The starting design is a nanobody that sits against maltose O-acetyltransferase from Eubacteriales, using all three CDRs and part of its framework. Nothing here is measured: structures and effects on binding are all a model's predictions.

Target sequence: MVHFDAKIGNNCRILPNVMIGSKFANGIPDAEPPVIGDNIFIGTSAVVIGRIHIGNNVIIGANSVVTRDVPENSIAVGSPAKIWKRKDI

Starting nanobody: EVQLVESGGGVVQPGRSLRLSCAASGFSSSDSFSHWVRQAPGKGLEWIGNIDPDGYTDYNPSLKSLVTISRDDSTNTLYLQMNSLRAEDTAIYYCARLRVSGIIGEYWGKGTLVTVSS

Modelled complex:
């Protein structure tokens, strides 16, 4: 499920069962969804939640949970996600 | 052609250990993250952990004490060692690869069933 107001750049590949949305804090909705850049790959069943920025050329692995900013040219994998730099970019 | 084949599943008694294997072809370990993921009956996918291109492992915190991921680069085989198995560990276990250089892609095996039953 992708938040209606989520901003997603060009040339992105979003695989099945991905969730992109805002975060609730103490039952109060955070109205600001993620802002996602260009040339993104998001693997199956990944979750990208919160008022965060995903830079250009980011790869998000399957079943990863991303709740913090991800710099451009990075790989985010895991639940919770850890960040690696892409080597061949 | 990229292929992933899991093996080693079956019926085991609670408290026992089991090692699953994933034979891979068409991949380089230096360009991929290798993952184990499971799906229990009626549940969604649960990430178990990965091994990164440099060989470092990371695990789901709730499973960390029960599992170990390793690989043998000479046979291009990924392993999942599971200890102290419980009924709630009954699931289909999948290996998956994320290629992170060249053509970016996600690849899955067909899965192997593990049933933990007394």
């Amino acid at each position: 499920m992708v938040h209606f107001d989520a901003k997603i750049g060009n040339n992105c590949r979003i695989l099945p069962n991905v969730m992109i949305g805002s975060k609730f804090a103490n039952g109060i909705p955070d109205a600001e969804p993620p802002v996602i850049g260009d040339n993104i790959f998001i693997g199956t069943s990944a979750v990208v939640i919160g008022r965060i920025h995903i830079g250009n050329n980011v790869i998000i692995g399957a079943n990863s949970v991303v709740t913090r900013d991800v710099p451009e040219n990075s790989i985010a994998v895991g639940s919770p996600a850890k960040i690696w730099k892409r080597k061949d970019i | 052609e990229v292929q992933l084949v899991e093996s080693g599943g079956g019926v085991v008694q609670p408290g026992r250990s089991l090692r699953l294997s994933c034979a891979a072809s068409g991949f380089s370990s230096s360009d991929s993250f290798s993952h184990w993921v499971r799906q229990a009956p009626g549940k969604g996918l649960e990430w178990i952990g990965n091994i990164d291109p440099d060989g470092y492992t990371d695990y789901n915190p709730s499973l960390k004490s029960l599992v170990t991921i390793s690989r043998d680069d000479s046979t291009n085989t990924l392993y999942l060692q599971m200890n102290s198995l419980r009924a709630e560990d009954t699931a289909i276990y999948y290996c998956a690869r994320l290629r992170v250089s060249g053509i970016i892609g996600e690849y899955w095996g067909k899965g192997t069933l593990v049933t933990v039953s007394s």

Numbering is sequential along each chain, not by an antibody scheme. CDR1 rests on target strand residues Ile75, Val77 and Trp84, while CDR2 forms salt bridges to target Lys82 and Lys87. CDR3 covers target Phe41 and Ile59 and hydrogen-bonds to Arg13 and Thr44. Framework Trp47 lies against the target's Asn63, Gly78 and Ser79. Each round edits the incumbent, the best design so far.

Round 1. Binder Phe33 touches target Ile75, Val77 and Trp84, Asp54 pairs with target Lys87, and Ile104 covers target Phe41 and Ile59. What does F33Y/D54E/I104F do?

Prediction: It scores far below the starting design and yields no reliable pose. All three side chains grow, so crowding is plausible, but no single edit can be blamed.

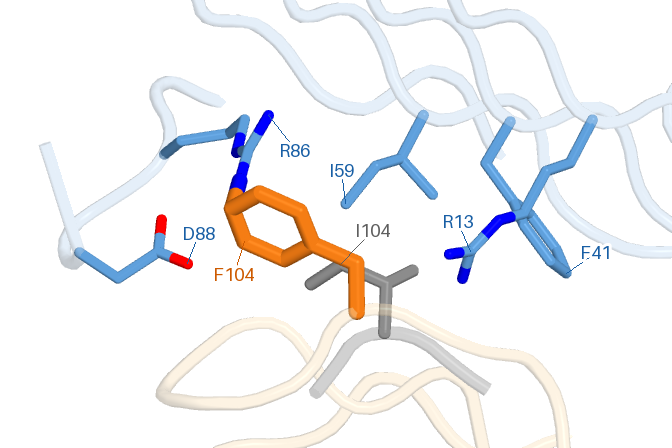
I104F near target Arg13, Phe41 and Ile59, with the old side chain gray, the new one orange and target residues blue. Here and below, any dashes link polar atoms that lie close in one sampled model; a bond that most other predictions lack is treated as absent in the text.

Round 2. Binder Phe33 lies on the target's strands, while Ile103 in CDR3 has no lasting contact. How does F33L/I103R fare?

Prediction: The pair is expected to hurt. Leu33 keeps target Val77 and Trp84 but not Ile75, and binder Asp52 loses its hydrogen bond to Trp84. That lost bond may matter, as may Arg103 bringing positive charge near target Arg13.

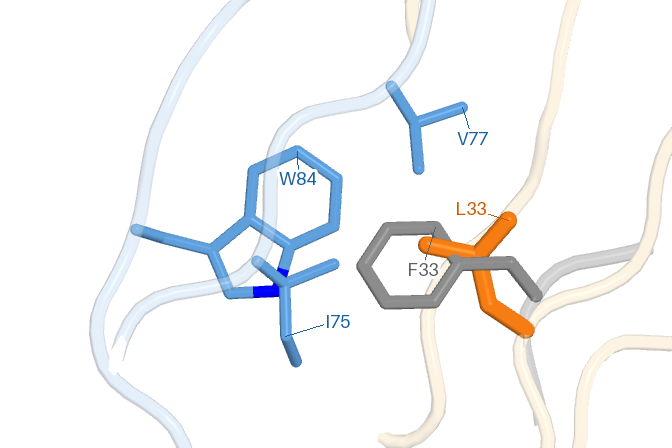
F33L beside target Ile75, Val77 and Trp84.

Round 3. Binder His35 in CDR1 touches target Val77, and Ile103 has no steady partner. What follows from H35F/I103R?

Prediction: This is computed to be favorable and becomes the incumbent. Phe35 and binder Trp108 both meet target Ala62, and binder Trp47 gains a backbone hydrogen bond to target Asn63. Arg103 makes no stable contact, so a nonpolar ring settling against alanine is the likelier cause, though it is not isolated.

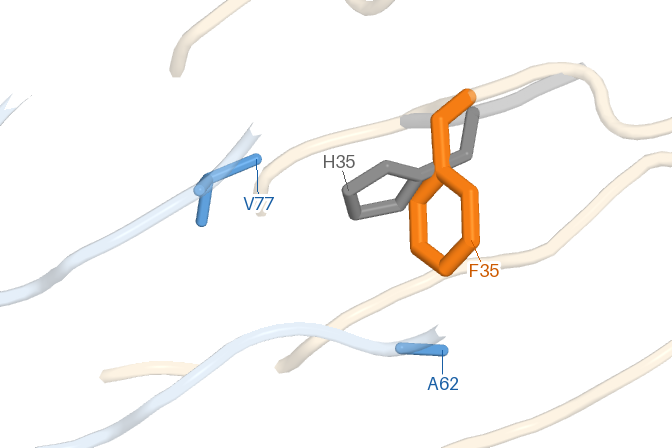
H35F with target Ala62 and Val77.

Round 4. Binder Phe33 contacts the patch around target Val77, and Ile104 the one around target Phe41. What if F33I/I104Y removes one ring and adds another?

Prediction: The exchange is predicted to be strongly deleterious. No dependable pose emerges, so contacts cannot explain the loss.

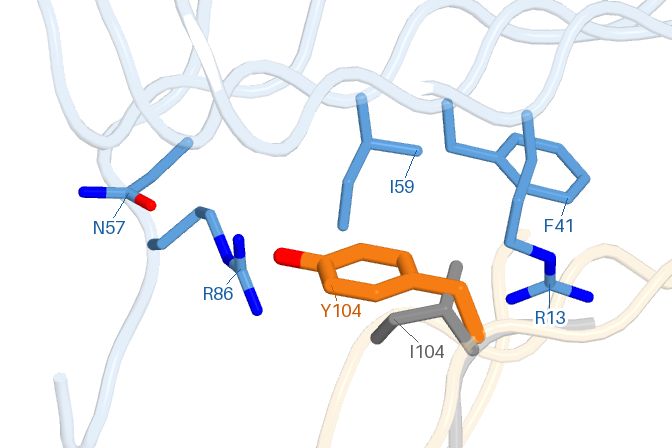
I104Y overlaid on the earlier pose, near target Arg13, Phe41 and Ile59.

Round 5. Binder Asp52 hydrogen-bonds to target Trp84. Glu106 touches target Leu15, Phe41 and Gly43 and bonds to Thr44's side chain and backbone. How does D52I/E106M compare?

Prediction: It scores below the incumbent. Ile52 still touches target Trp84, and Met106 meets target Leu15, Phe41 and Ala62, but both positions lose their hydrogen bonds. Nonpolar contact apparently does not repay the loss of well-placed acceptors.

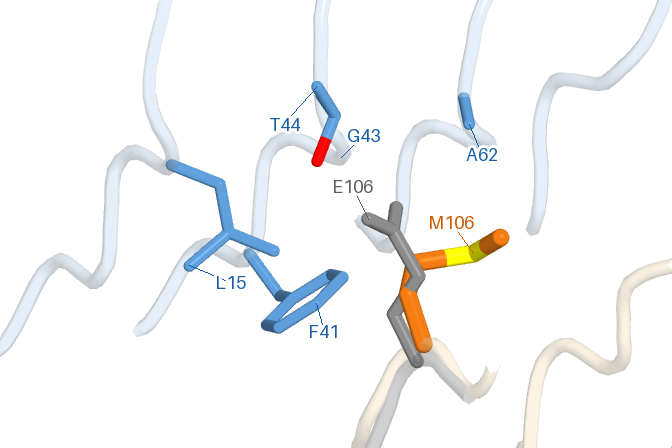
E106M among target Leu15, Phe41, Thr44 and Ala62.

Round 6. Binder Asn50 touches target Val77, Val100 touches target Ile59 and Ile75, and Ile104 covers target Phe41 and Ile59. What comes of N50L/V100W/I104V?

Prediction: The set is predicted to be neutral, and the incumbent stays. Leu50 adds target Trp84, Trp100 trades target Ile59 for Asp88, and Val104 preserves isoleucine's contacts. These positions may tolerate some hydrophobic variation, or gains and losses may cancel.

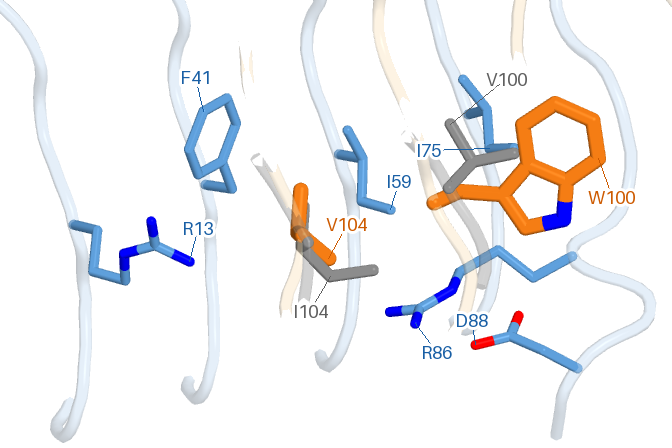
I104V and V100W with target Phe41, Ile59, Ile75 and Asp88.

Round 7. Binder Phe33 rests on the strands, Asp58 forms a salt bridge with target Lys82, and Gly105 grazes target Phe41. What is the effect of F33Y/D58N/G105Q?

Prediction: It is computed to be very unfavorable, with no trustworthy placement. A side chain at 105 may not fit, but the added hydroxyl or the removed charge could also contribute.

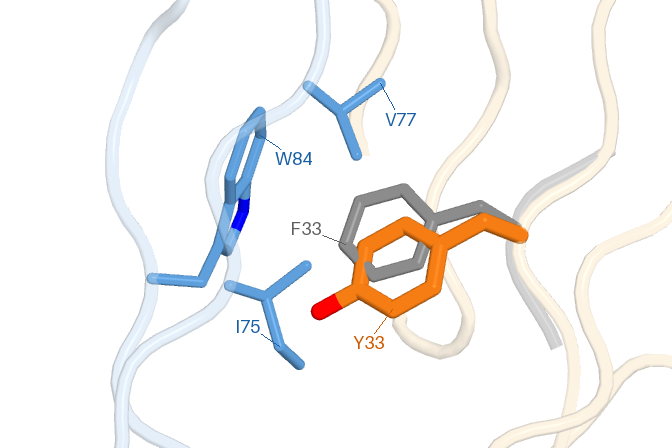
F33Y superposed on the earlier pose, beside target Ile75, Val77 and Trp84.

Round 8. Binder Phe33 and Val100 share target Ile75, with Phe33 also reaching target Val77 and Trp84. Where does F33Y/V100M land?

Prediction: It scores far below the incumbent. Met100 keeps valine's contacts and adds target Asp88, but Tyr33 no longer touches target Trp84, and binder Asp52 loses its hydrogen bond there. Disruption around that tryptophan is a likely cost, although neither edit is tested alone.

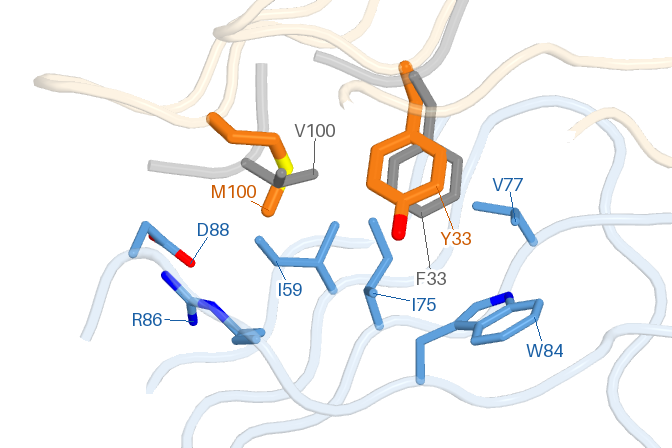
V100M and F33Y with target Ile59, Ile75, Val77 and Trp84.

Round 9. Binder Phe33 and Asn50 both touch target Val77, while Ile104 sits on target Phe41 and Ile59. Does F33I/N50Y/I104Q help or hurt?

Prediction: It is expected to hurt badly, and its pose is uncertain. Polar glutamine may suit that hydrophobic patch poorly, but the accompanying edits cloud the inference.

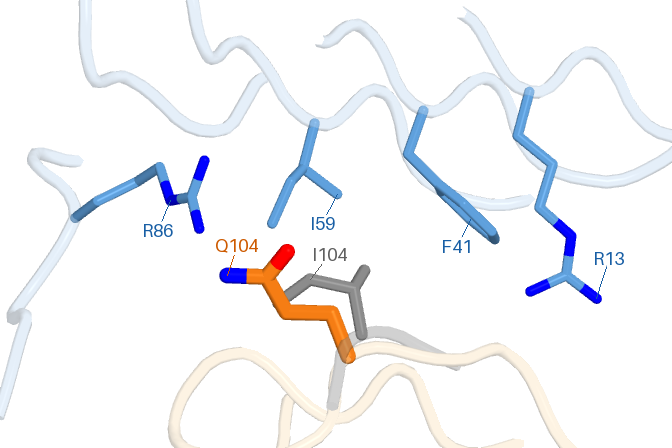
I104Q near target Arg13, Phe41 and Ile59.

Round 10. Binder Phe33 meets the strands, Tyr56 has no consistent contact, and Glu106 bonds to target Thr44. What about F33Y/Y56I/E106L?

Prediction: The variant scores far lower and cannot be placed reliably. Leucine's side chain cannot accept glutamate's hydrogen bonds, and Tyr33 may repeat the disturbance suspected in round 8.

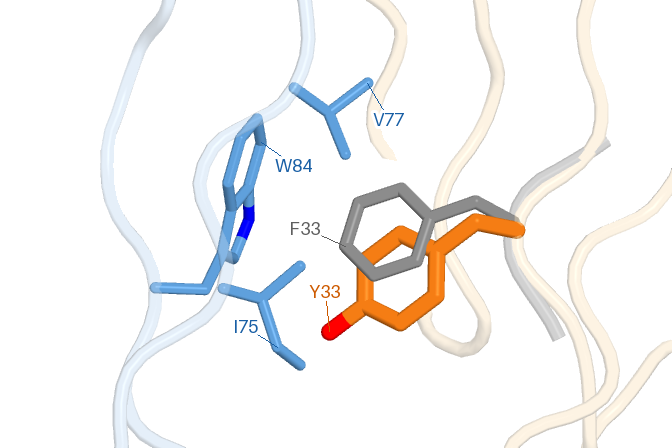
F33Y laid onto the earlier pose, with target Ile75, Val77 and Trp84.

Round 11. Binder Phe33 covers the strands, Phe35 meets target Ala62, and Ile104 meets target Phe41 and Ile59. How does F33G/F35Y/I104T perform?

Prediction: These edits are predicted to be highly deleterious, leaving no convincing pose. Each removes nonpolar surface or adds a hydroxyl, which could weaken several hydrophobic contacts at once.

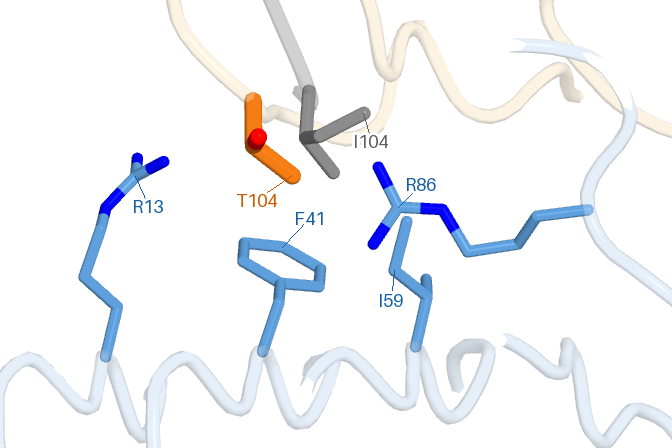
I104T beside target Arg13, Phe41 and Ile59.

Round 12. Binder Asp52 bonds to target Trp84, and Ile104 lies on target Phe41 and Ile59 with its backbone bonded to Arg13. What does D52M/I104V bring?

Prediction: The result is computed to be unfavorable. Val104 again keeps its contacts, whereas Met52 touches Trp84 without a hydrogen bond. Binder Asp54 also loses its salt bridge, and Trp47 its backbone bond. Since valine appears in the neutral round 6, D52M is the likelier cause.

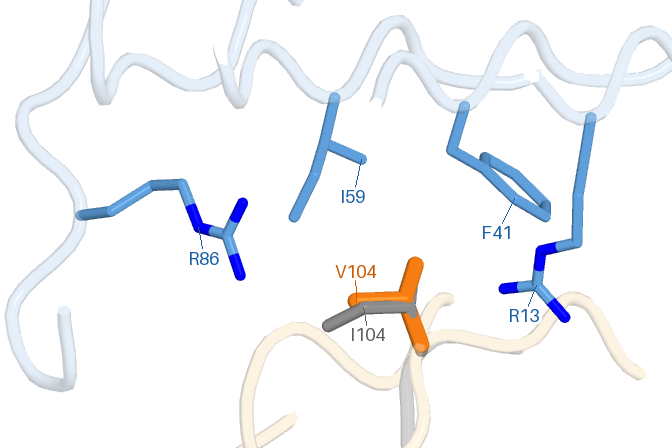
I104V with target Arg13, Phe41 and Ile59.

Round 13. Binder Phe33 sits on the strands, Asp58 pairs with target Lys82, and Gly105 brushes target Phe41. What happens with F33L/D58Y/G105W?

Prediction: It scores far below the incumbent, with no settled pose. Replacing glycine with tryptophan may crowd or reshape CDR3, though the three effects cannot be separated.

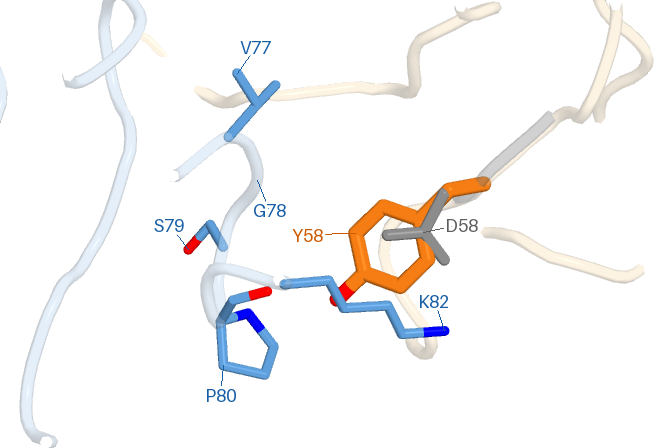
D58Y overlaid on the earlier pose, near target Gly78, Ser79, Pro80 and Lys82.

Round 14. Binder Ile104 and Glu106 both contact target Phe41, and Glu106 also bonds to target Thr44. How does I104F/E106Q turn out?

Prediction: The pair is expected to hurt severely, and no reliable contacts are available. Glutamine can still hydrogen-bond, so the cause could be the missing charge, the larger residue at 104, or both.

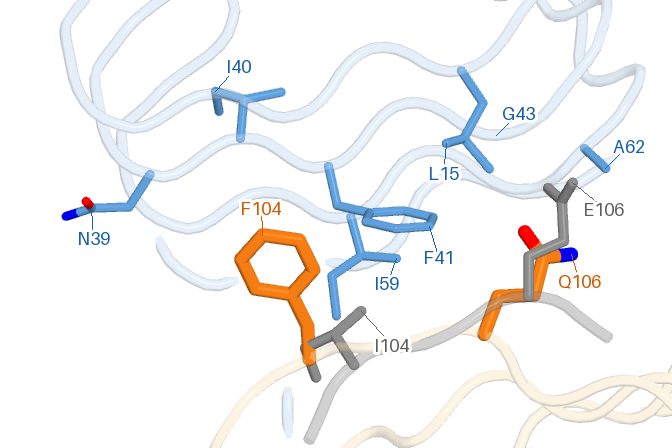
I104F and E106Q among target Leu15, Phe41 and Ile59.

Round 15. Binder Phe33 touches the strands, Phe35 touches target Ala62, and Glu106 holds target Thr44. What does F33L/F35H/E106L yield?

Prediction: It is computed to be strongly unfavorable, without a credible pose. Undoing round 3's edit at 35 while removing the carboxylate at 106 plausibly combines two losses, and Leu33 may add another.

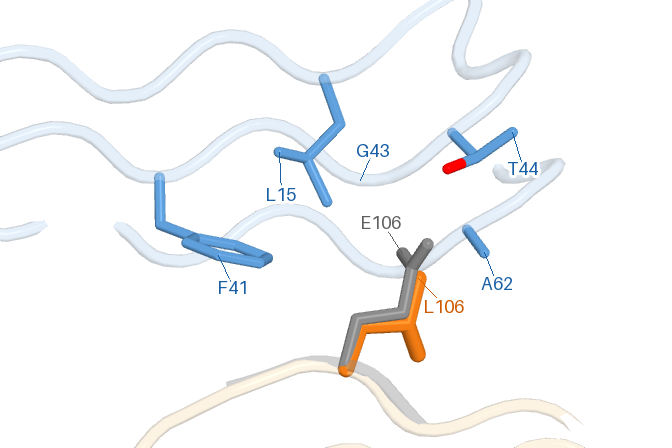
E106L superposed on the earlier pose, with target Leu15, Phe41 and Thr44.

Round 16. Binder Phe33 contacts target Ile75, Val77 and Trp84, while Asp54 and Asp58 pair with target Lys87 and Lys82, respectively. How does F33P/D54N/D58Q fare?

Prediction: It is predicted to be beneficial and becomes the incumbent. Pro33 retains target Val77 and Trp84, and Asn54 has no steady partner. Gln58 touches target Gly78 and hydrogen-bonds to the backbone of Ser79 and Pro80. Binder Pro53 and Tyr56 gain target Trp84 and Lys82, respectively, while binder Trp47 loses some contacts. Glutamine's longer reach and proline's compact rigidity may outweigh the former salt bridges, but the credit belongs to the set.

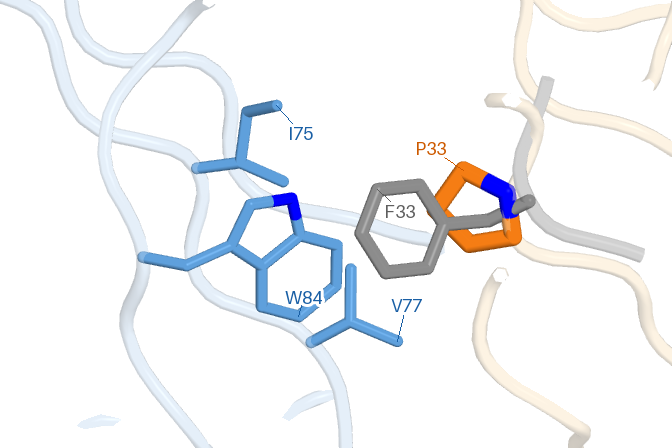
F33P beside target Ile75, Val77 and Trp84.

Round 17. Binder Phe35 now meets target Gly61, Ala62 and Val77, Gln58 bonds to the target backbone, and Glu106 to target Thr44. What is the effect of F35R/Q58Y/E106H?

Prediction: It scores far below the new incumbent, and its placement is unresolved. Arginine would put charge on a nonpolar patch, and the two rings may not reproduce the hydrogen bonds they replace.

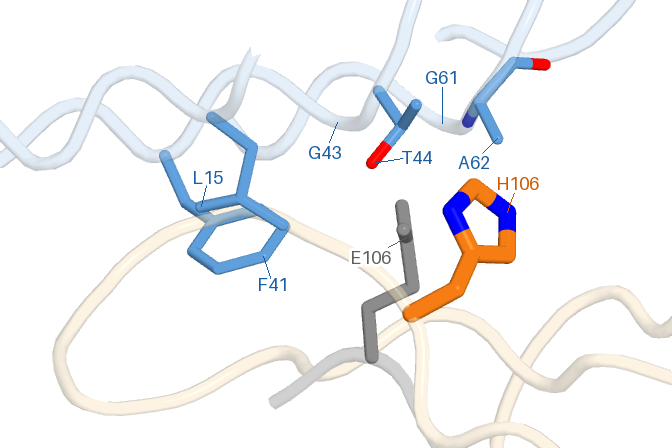
E106H laid onto the earlier pose, near target Leu15, Phe41 and Thr44.

Round 18. Binder Asp52 now pairs with target Lys82 and touches Trp84. Gly102 skims target Asp88, and Gly105 skims target Arg13 and Phe41. What follows from D52N/G102S/G105L?

Prediction: The set is predicted to be severely deleterious, with no dependable pose. Asparagine cannot keep the salt bridge, and CDR3 may need the small size or backbone freedom of its glycines.

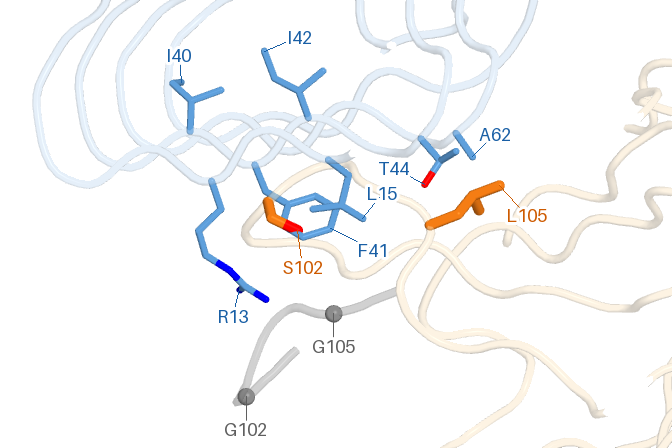
G105L and G102S overlaid on the earlier pose, with target Arg13, Leu15 and Phe41.

Round 19. Binder Gln58 bonds to target Ser79 and Pro80, Ile104's backbone to target Arg13, and Glu106 to target Thr44. How does Q58N/I104P/E106L compare?

Prediction: It is expected to hurt greatly, and the pose is too uncertain to read. All three polar links may be at risk, since asparagine is shorter, proline constrains the backbone, and leucine has no side-chain acceptor.

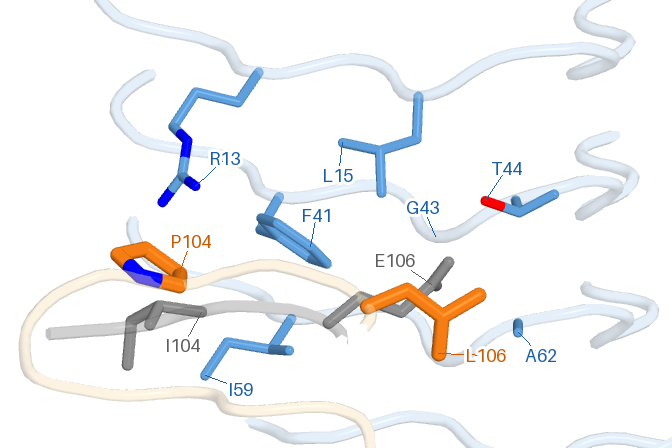
E106L and I104P superposed on the earlier pose, near target Arg13, Phe41, Thr44 and Ile59.

The best design overall comes from round 16. It carries F33P/H35F/D54N/D58Q/I103R, scores far above the start and has a confidently predicted interface.

Final sequence: EVQLVESGGGVVQPGRSLRLSCAASGFSSSDSPSFWVRQAPGKGLEWIGNIDPNGYTQYNPSLKSLVTISRDDSTNTLYLQMNSLRAEDTAIYYCARLRVSGRIGEYWGKGTLVTVSS

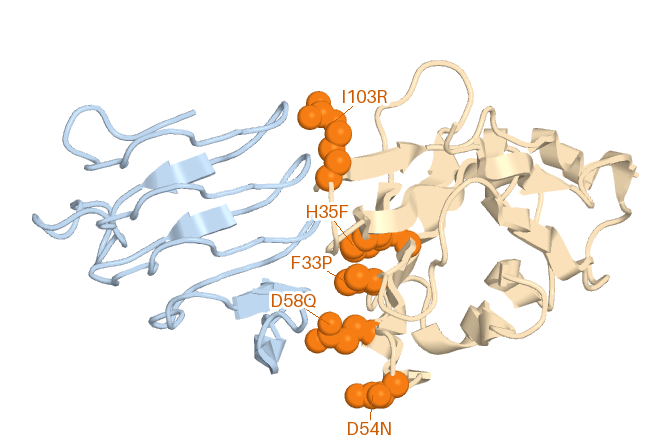
The whole final complex, with the target pale blue, the binder pale orange and side chains that differ from the start as orange spheres.

Against this target, the predictions favor closely fitted hydrophobic contacts bordered by hydrogen bonds, although every preference is inferred from combined edits. In CDR3, binder Leu98, Val100 and Ile104 cover target Phe41, Ile59 and Ile75. Position 104 appears to want isoleucine or valine, with its backbone bonded to target Arg13, and 106 wants glutamate for target Thr44. Binder Arg103 lies near the like charge of target Arg13 and has no demonstrated benefit of its own.

In the other CDRs, the favored combination is Phe35 against target Gly61, Ala62 and Val77, Pro33 against target Val77 and Trp84, Asp52 against target Lys82 and Trp84, and Gln58 bonded to the backbone of target Ser79 and Pro80. Phenylalanine also serves at 33, and the starting salt bridges from 54 and 58 are dispensable in this combination.

The predictions argue against replacing binder Asp52, Gly105 or Glu106, putting aromatic, polar or proline residues at 104, and using polar or charged residues at 35. At 33, every variant with tyrosine, leucine, isoleucine or glycine scores below its incumbent.